# Reading a Binder Interface on a Phage HNH Nuclease Domain

The target is an HNH nuclease domain-containing protein from Certrevirus, a group of bacteriophages; the chain used here may be one domain of it. HNH domains are best known for cutting DNA. The binder is a minibinder of 80 residues.

Target sequence: MTKEELHQRVLYRKDGKLIWKERFPKDRFVKTFNTLYAGKEVGSLTETGYLETCIDQNKYLVHRLVFLYHHGYLPEFVEHKDRDGLNNRIDNLRESTHGQNMQNVGIKKNNKSGAVVKGVSQYGKHNKWRVQIMADKVLHTKASFETKELAEDYARVLIKKLHKDFAREK

Starting binder sequence: SMSADERLAERRRLARAIKKSKGDEAKRYVRELRDVPFSADEKEEVIDEAKDLWLWKIGTKNPDEAVGDALADVIEELMQ

Predicted structure:
């Protein structure tokens, strides 16, 4: 994937989101693509806590595409300066030679959503809530909670479960 | 009835099967995927998963057109 190929397919928006461009010429599948994706945010949330998309049967992390969009190359790793895996503003992204970003996603002392339970944050254009808790180098995540309180309830149970498992390993 | 975790695991199993198969086999998995129950709070996630599968099957040089159409039908039904 080149910068030029990416610019043909997406637009960067100042909030860090990539937006699918309308495609041409319009055949049956292009019409379906335009109905499903054109003008909409690129990427779907995965268990890794990052947005992911598929282009030409290759999986891409959206923050890596944002980096490619602006810098014209892909480093070994791209990390989030604020450790929020969904904040893909170009000024929040930096190149790295170590894959430690995965271990820090969703673990923030004072999260941006104002939630009182660690690992709970708001995401996406639908104002949904998710839980992301890193334990033993594994990201535990669940999304699509309709309210902050539901996500917090889930997170409390998950933290207790993970704490018990950690204590047993001693 | 299936728990939320069991529903998610089944959707993931079927998604992998659809990605790895073609033609009539993949269409059978698409039908199975359509029949997996989901709660109202899962609907947007299920729609997004089906869209990602469609993008996978059509975004290649040799798209599986019949499977792509079957997925588009599932997506349209979900979005009602």

The site on the target mixes greasy and polar surface. Its helices supply Arg28, Phe29, Thr32, Phe33, Leu36 and Tyr37. Its strands add Trp20, Ser44, Thr53, Cys54, Asn58 and Lys59, and its loops add Glu47, Asp56 and Gln57. Nothing here was tested at the bench: the structures and the effects on binding are all computed.

Each variant below is compared with the parent, meaning the best design so far. Try to guess each outcome before reading the answer.

## 1. Positions 45 and 58

Q: E45D and I58L both fall in the binder's helix 3. One keeps a negative charge on a shorter side chain; the other swaps one greasy side chain for another. How does the variant compare with the parent?

A: Its predicted affinity is about the same, so the starting design remains the parent. Binder Glu45 has no steady partner, while Asp45 forms a salt bridge with target Lys160. Ile58 rests against target Phe29, and so does Leu58. The pose shifts, and binder Glu65 loses its salt bridge with target Arg28, so there are losses as well as gains. A likely reason for the small net effect is that both changes preserve the character of the side chain.

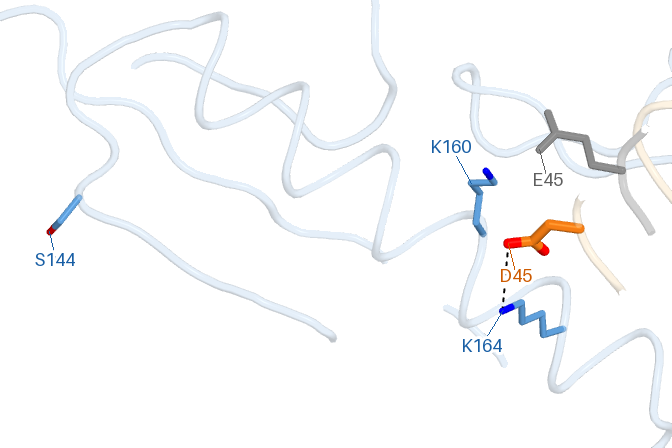
Close-up of E45D, with the old side chain in gray, the new one in orange and target residues Ser144, Lys160 and Lys164 in blue. Throughout, dashed lines are the polar contacts of just the one model drawn; a bond that most other predictions lack is treated as absent in the text.

## 2. Positions 48 and 72

Q: D48A removes a charge from helix 3, and A72I enlarges a greasy side chain on helix 4. Does the pair help or hurt?

A: The variant is expected to be a stronger binder, and it becomes the new parent. Position 48 has no steady target contact before or after. Ala72 has none either, but Ile72 reaches target Thr32. The pose shifts too: binder Lys51 now lies against target Leu36, while binder Leu55 gives up its contact with target Trp20. The larger greasy surface at 72 may contribute, but the two changes come together and the credit cannot be divided.

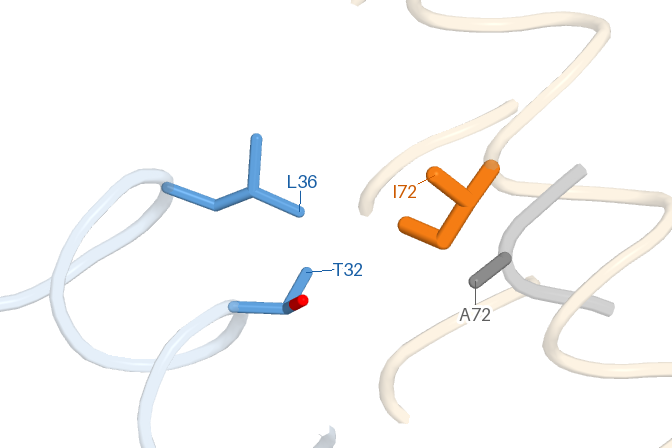
Close-up of A72I, with target residues Thr32 and Leu36 drawn.

## 3. Position 68

Q: G68L gives helix 4 a greasy side chain where the parent has none. What happens to binding?

A: Predicted affinity is much higher, and G68L is carried forward in the new parent. Gly68 touches nothing steadily, whereas Leu68 sits against target Phe29. Binder Leu55 also regains contact with Cys54. Some contacts disappear, including the backbone hydrogen bond from binder Asp52 to target Tyr37, yet the balance is strongly favorable. Because this change stands alone, the gain belongs to it, probably through greasy contact with an aromatic ring.

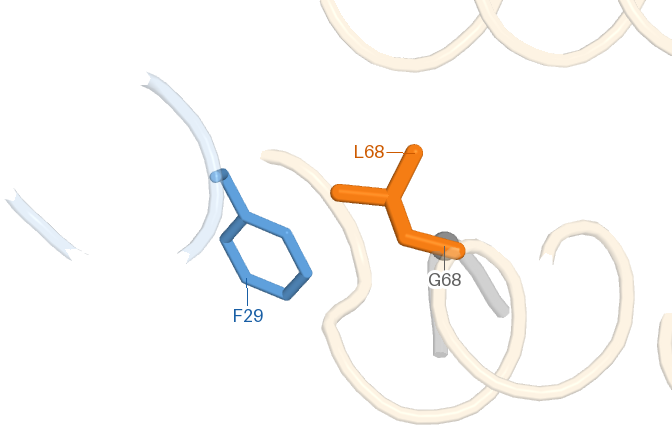
Close-up of G68L, with target residue Phe29 drawn.

## 4. Position 65

Q: E65Y replaces a negative charge on helix 4 with a large aromatic side chain. Is that a good exchange?

A: This variant is expected to be a weaker binder, and the parent stays as it is. Glu65 does two jobs: it forms a salt bridge with target Arg28 and lies against Phe29. Tyr65 keeps the second and loses the first. The inference is that an aromatic ring, being uncharged, does not make up for the missing negative charge beside Arg28.

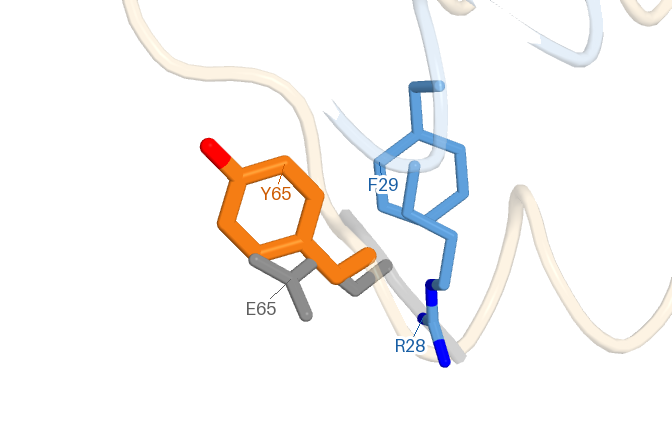
Close-up of E65Y, with target residues Arg28 and Phe29 drawn.

## 5. Positions 56 and 68

Q: W56M trades an aromatic side chain on helix 3 for a flexible, greasy one, while L68T makes a helix 4 position smaller and more polar. Where does this leave binding?

A: Predicted affinity decreases sharply, and the parent is kept. Trp56 covers target Cys54, Gln57 and Lys59, and its backbone hydrogen-bonds to Gln57; Met56 retains only the contact with Lys59. Thr68 merely grazes Phe29, which Leu68 covers well. New contacts from binder Thr60 to Gln57 and Pro63 to Phe29 do not compensate. Lost greasy and aromatic surface is a plausible cause, though the pair does not show which change costs more.

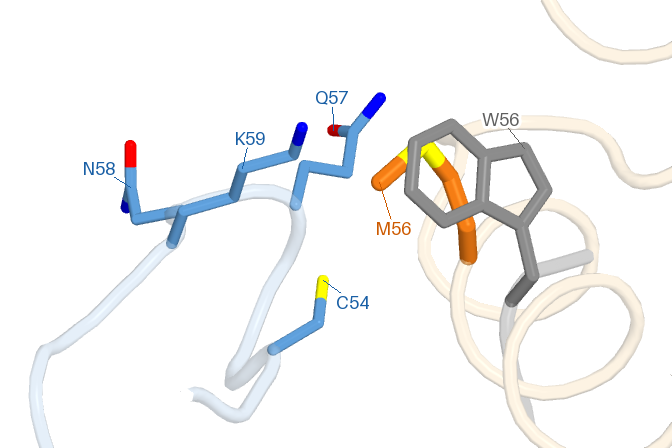
Close-up of W56M, with target residues Cys54, Gln57, Asn58 and Lys59 drawn.

## 6. Position 54

Q: W54Y, in helix 3, keeps an aromatic ring but makes it smaller and adds a hydroxyl. Does the difference matter?

A: Hardly: the variant is predicted to bind about as well as the parent, which is retained. Trp54 lies against target Phe29, Thr32, Phe33, Leu36 and Tyr37. Tyr54 still covers Thr32, Phe33 and Leu36, and its side chain hydrogen-bonds to the backbone of Phe29. That new bond may offset the smaller ring.

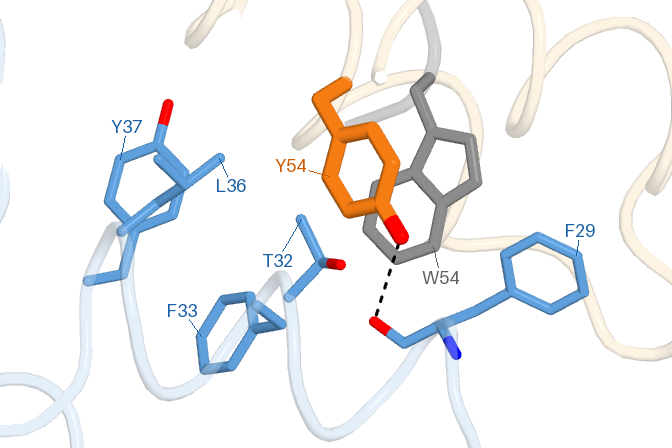
Close-up of W54Y, with target residues Phe29, Thr32, Phe33, Leu36 and Tyr37 drawn.

## 7. Positions 51 and 59

Q: K51I swaps a positive charge for a greasy side chain, and G59L adds a bulky one where there was none. Both are in helix 3. What is the result?

A: The pair is predicted to weaken binding severely, and the parent does not change. In the parent, the backbone of Lys51 hydrogen-bonds to target Tyr37, with the side chain's charge close to that of Lys40, and Gly59 lightly brushes Asp56 and Gln57. For the variant, the model settles on no trustworthy placement, so its new contacts cannot be read. Added bulk at 59 is one possible cause, but the changes are not separated.

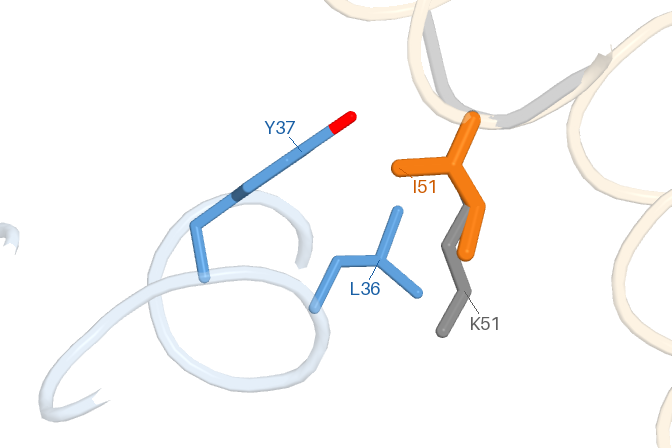
Close-up of K51I, with the variant laid onto the earlier design's pose and target residues Leu36 and Tyr37 drawn.

## 8. Positions 48 and 72 again

Q: A48D puts a negative charge back into helix 3, and I72A shortens the greasy side chain on helix 4. Does the parent miss what it loses?

A: Yes, it is expected to be the stronger binder of the two, so it stays. Neither Ala48 nor Asp48 has a steady target contact. Ile72 touches Thr32, and Ala72 does not. Binder Thr60 gains a contact with Gln57, which is not enough to restore binding. The result mirrors the earlier test of these positions and fits a useful greasy contact at 72, although position 48 again changes alongside it.

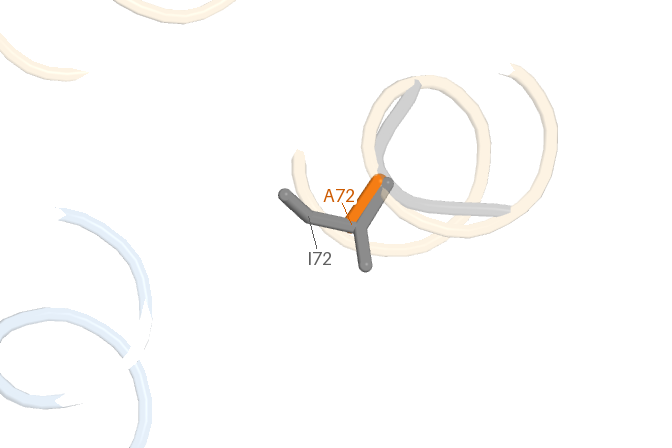
Close-up of I72A, with the old binder laid onto the new pose and no target residue near enough to be drawn.

## 9. Positions 52 and 55

Q: D52L turns an acidic helix 3 residue greasy, while L55R turns a greasy one into a long, positively charged one. Which way does binding go?

A: Predicted affinity is far lower, and the parent is unchanged. Asp52 hydrogen-bonds to target Ser44; Leu52 only skims Tyr37 and Cys54. Arg55, however, looks busy: it keeps Leu55's contacts with Phe33, Tyr37 and Cys54, adds Trp20, and hydrogen-bonds to Thr53 and the backbone of Cys54. The contact list therefore does not explain the drop. One possibility is the cost of placing a charge among largely greasy neighbors.

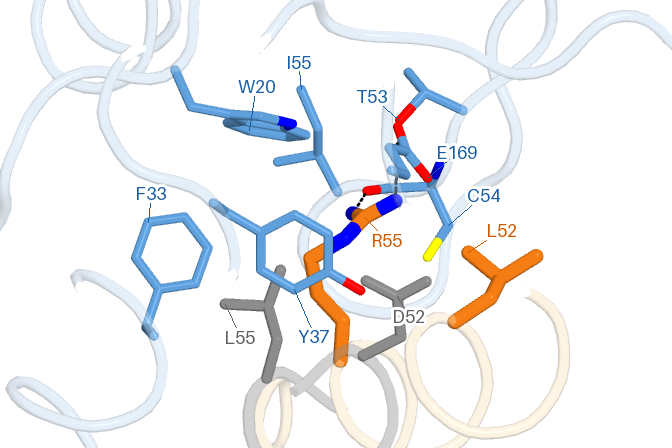
Close-up of L55R and D52L, with target residues Trp20, Phe33, Tyr37, Thr53, Cys54, Ile55 and Glu169 drawn.

## 10. Position 52

Q: D52K reverses the charge at this helix 3 position. How sensitive is binding to that?

A: Not very: predicted affinity is about the same, and the parent remains in place. Asp52's hydrogen bond to Ser44 is gone, and Lys52 makes only slight contact with Tyr37 and Ser44. Binder Arg12 also loses its salt bridge with target Glu47, while binder Lys51 gains contact with Leu36. Since the change is made alone, the hydrogen bond to Ser44 appears dispensable.

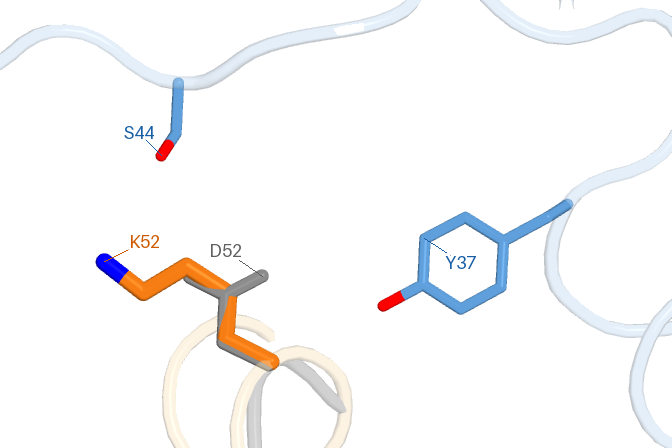
Close-up of D52K, with the old binder laid onto the new pose and target residues Tyr37 and Ser44 drawn.

## 11. Positions 52 and 60

Q: D52K appears once more, now with T60A, which makes a loop residue smaller and less polar. Does the company make a difference?

A: It does: the pair is predicted to strengthen binding and becomes the new parent. As before, Lys52 gives up the hydrogen bond to Ser44 and just grazes Tyr37 and Ser44. Thr60 only skims target Gln57, whereas Ala60 settles against it, and binder Asp69 now also meets Phe29. D52K alone changes little, so T60A, or its combination with D52K, is the likelier source of the gain. T60A is not tested by itself.

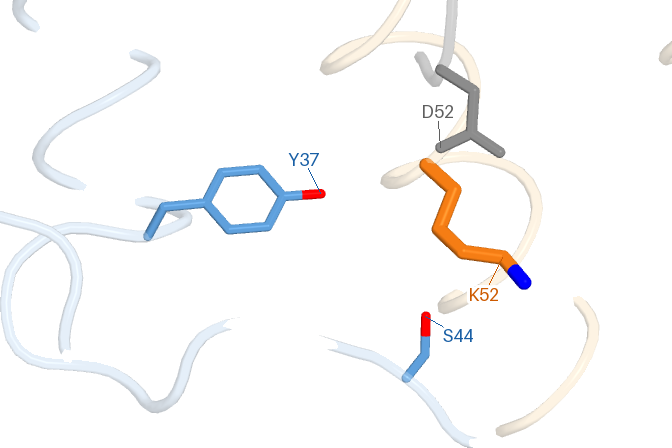
Close-up of D52K, with target residues Tyr37 and Ser44 drawn.

## 12. Positions 51 and 55

Q: K51R keeps the positive charge, and L55F keeps a greasy side chain but makes it aromatic and larger. Are these helix 3 changes tolerated?

A: No, the variant is expected to be a much weaker binder, and the parent holds. Arg51 keeps the contact with Leu36 and the backbone hydrogen bond to Tyr37, but its charge lies near that of target Lys40. Phe55 keeps Leu55's contacts with Phe33, Tyr37 and Cys54 and adds Trp20. Binder Trp54 exchanges Leu36 for Tyr37. These contacts do not account for so large a loss; Phe55's extra bulk may be part of it.

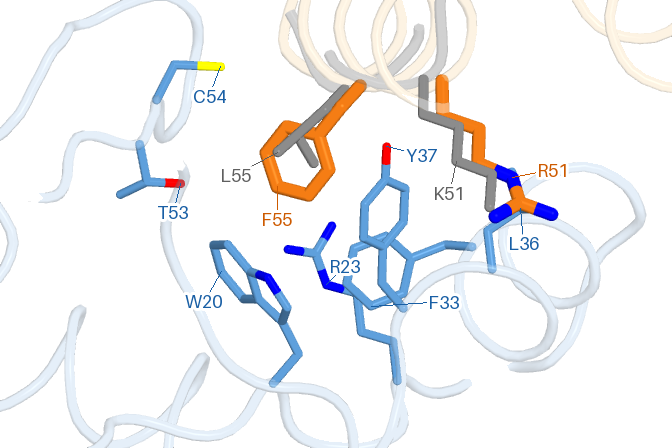
Close-up of L55F and K51R, with target residues Trp20, Arg23, Phe33, Leu36, Tyr37, Thr53 and Cys54 drawn.

## 13. Position 29

Q: Y29L, in helix 2, replaces an aromatic side chain with a smaller greasy one. Does the target notice?

A: Apparently not, as predicted affinity is essentially level and the parent is kept. Neither Tyr29 nor Leu29 has a steady target contact, which probably explains the result.

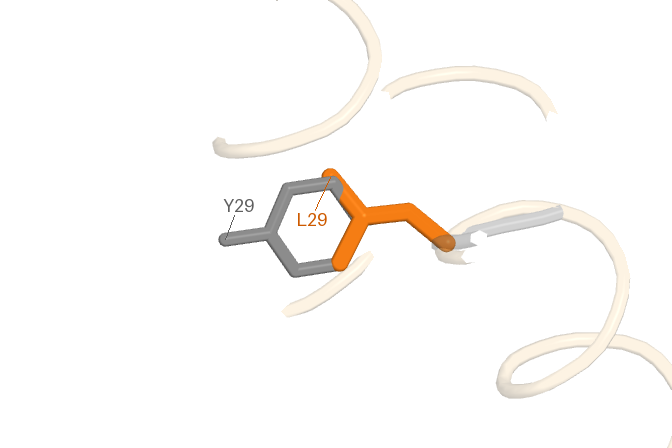
Close-up of Y29L, with the old binder laid onto the new pose and no target residue near enough to be drawn.

## 14. Positions 58 and 69

Q: I58T makes a greasy helix 3 position polar, and D69T removes a negative charge from helix 4. What does the pair do?

A: It is predicted to weaken binding greatly, so the parent stands. Ile58 rests on target Phe29, but Thr58 has no steady contact. Asp69 forms a salt bridge with Arg28 and touches Phe29; Thr69 only brushes Phe29. The pose shifts, and binder Glu65 loses its own salt bridge with Arg28. Less greasy contact and less opposite charge both fit the drop, but their shares are unknown.

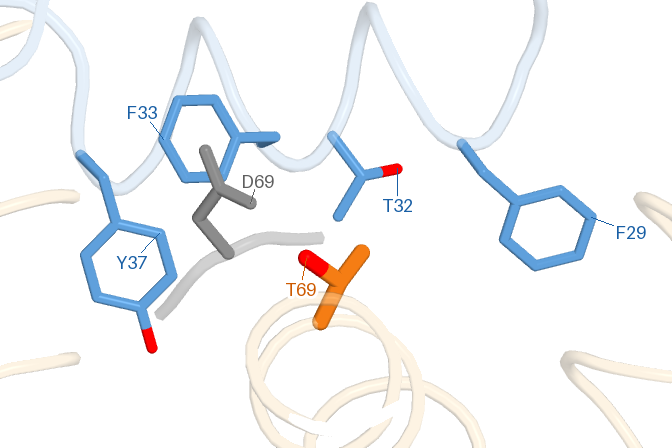
Close-up of D69T, with the old binder laid onto the new pose and target residues Phe29, Thr32, Phe33 and Tyr37 drawn.

## 15. Positions 41 and 44

Q: D41Q and E44Q remove two negative charges from helix 3 while keeping the side chains polar. Is there a price?

A: None is evident: the variant's predicted affinity matches the parent's, and the parent is not replaced. Neither position has a steady target contact before or after. Binder Ala60 loses its contact with Gln57, without a visible effect on the outcome. The absence of direct partners probably makes these charges unimportant here.

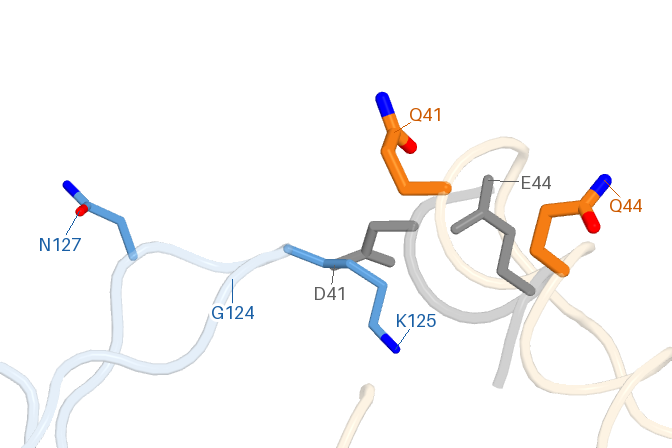
Close-up of D41Q and E44Q, with target residues Gly124, Lys125 and Asn127 drawn.

## The best design

The best design is the parent that emerges from the D52K and T60A pair. It differs from the start by D48A, A72I, G68L, D52K and T60A, and its predicted affinity is far higher.

Final binder sequence: SMSADERLAERRRLARAIKKSKGDEAKRYVRELRDVPFSADEKEEVIAEAKKLWLWKIGAKNPDEAVLDALIDVIEELMQ

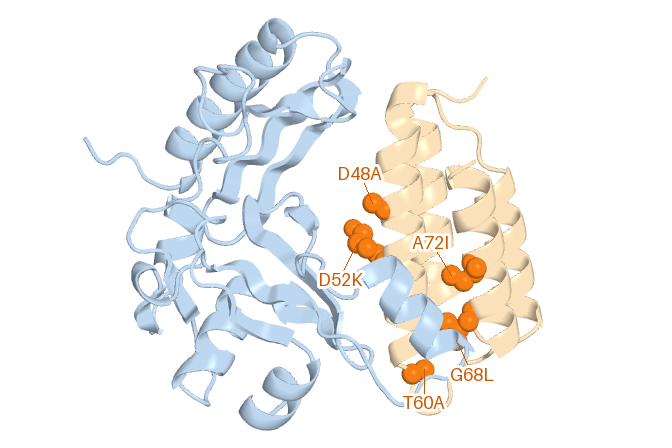
The whole final complex, with the target in pale blue, the binder in pale orange and the side chains that differ from the start as orange spheres.

## What this target wants from a binder

The predictions favor a greasy and aromatic core from binder helices 3 and 4, edged with negative charge. Target Phe29 is the hub. Leu68 gives the clearest lesson, since replacing glycine there brings a large gain on its own. Ile58 also meets Phe29; leucine seems acceptable there, while threonine appears in a pair that does much worse. Ile72 is favored over alanine, always with position 48 changing too.

Position 54 needs an aromatic side chain, and tryptophan and tyrosine score alike. Trp56 looks valuable, though its replacement is tested only alongside L68T. Leucine is the safest choice at 55: arginine and phenylalanine both occur in much weaker pairs, despite keeping its contacts.

Beside target Arg28, a negative charge is favored. Glu65 is supported by a change made alone, Asp69 only by a pair. Position 52 tolerates either charge, and alanine at 60 is promising but not isolated.

What to avoid is losing greasy cover over Phe29, removing the acids near Arg28, or judging a change by its number of contacts alone. Changes at 51 and 59 also call for caution, since the pairs containing them do badly. Positions 29, 41 and 44, which lie away from steady contact, have little predicted influence.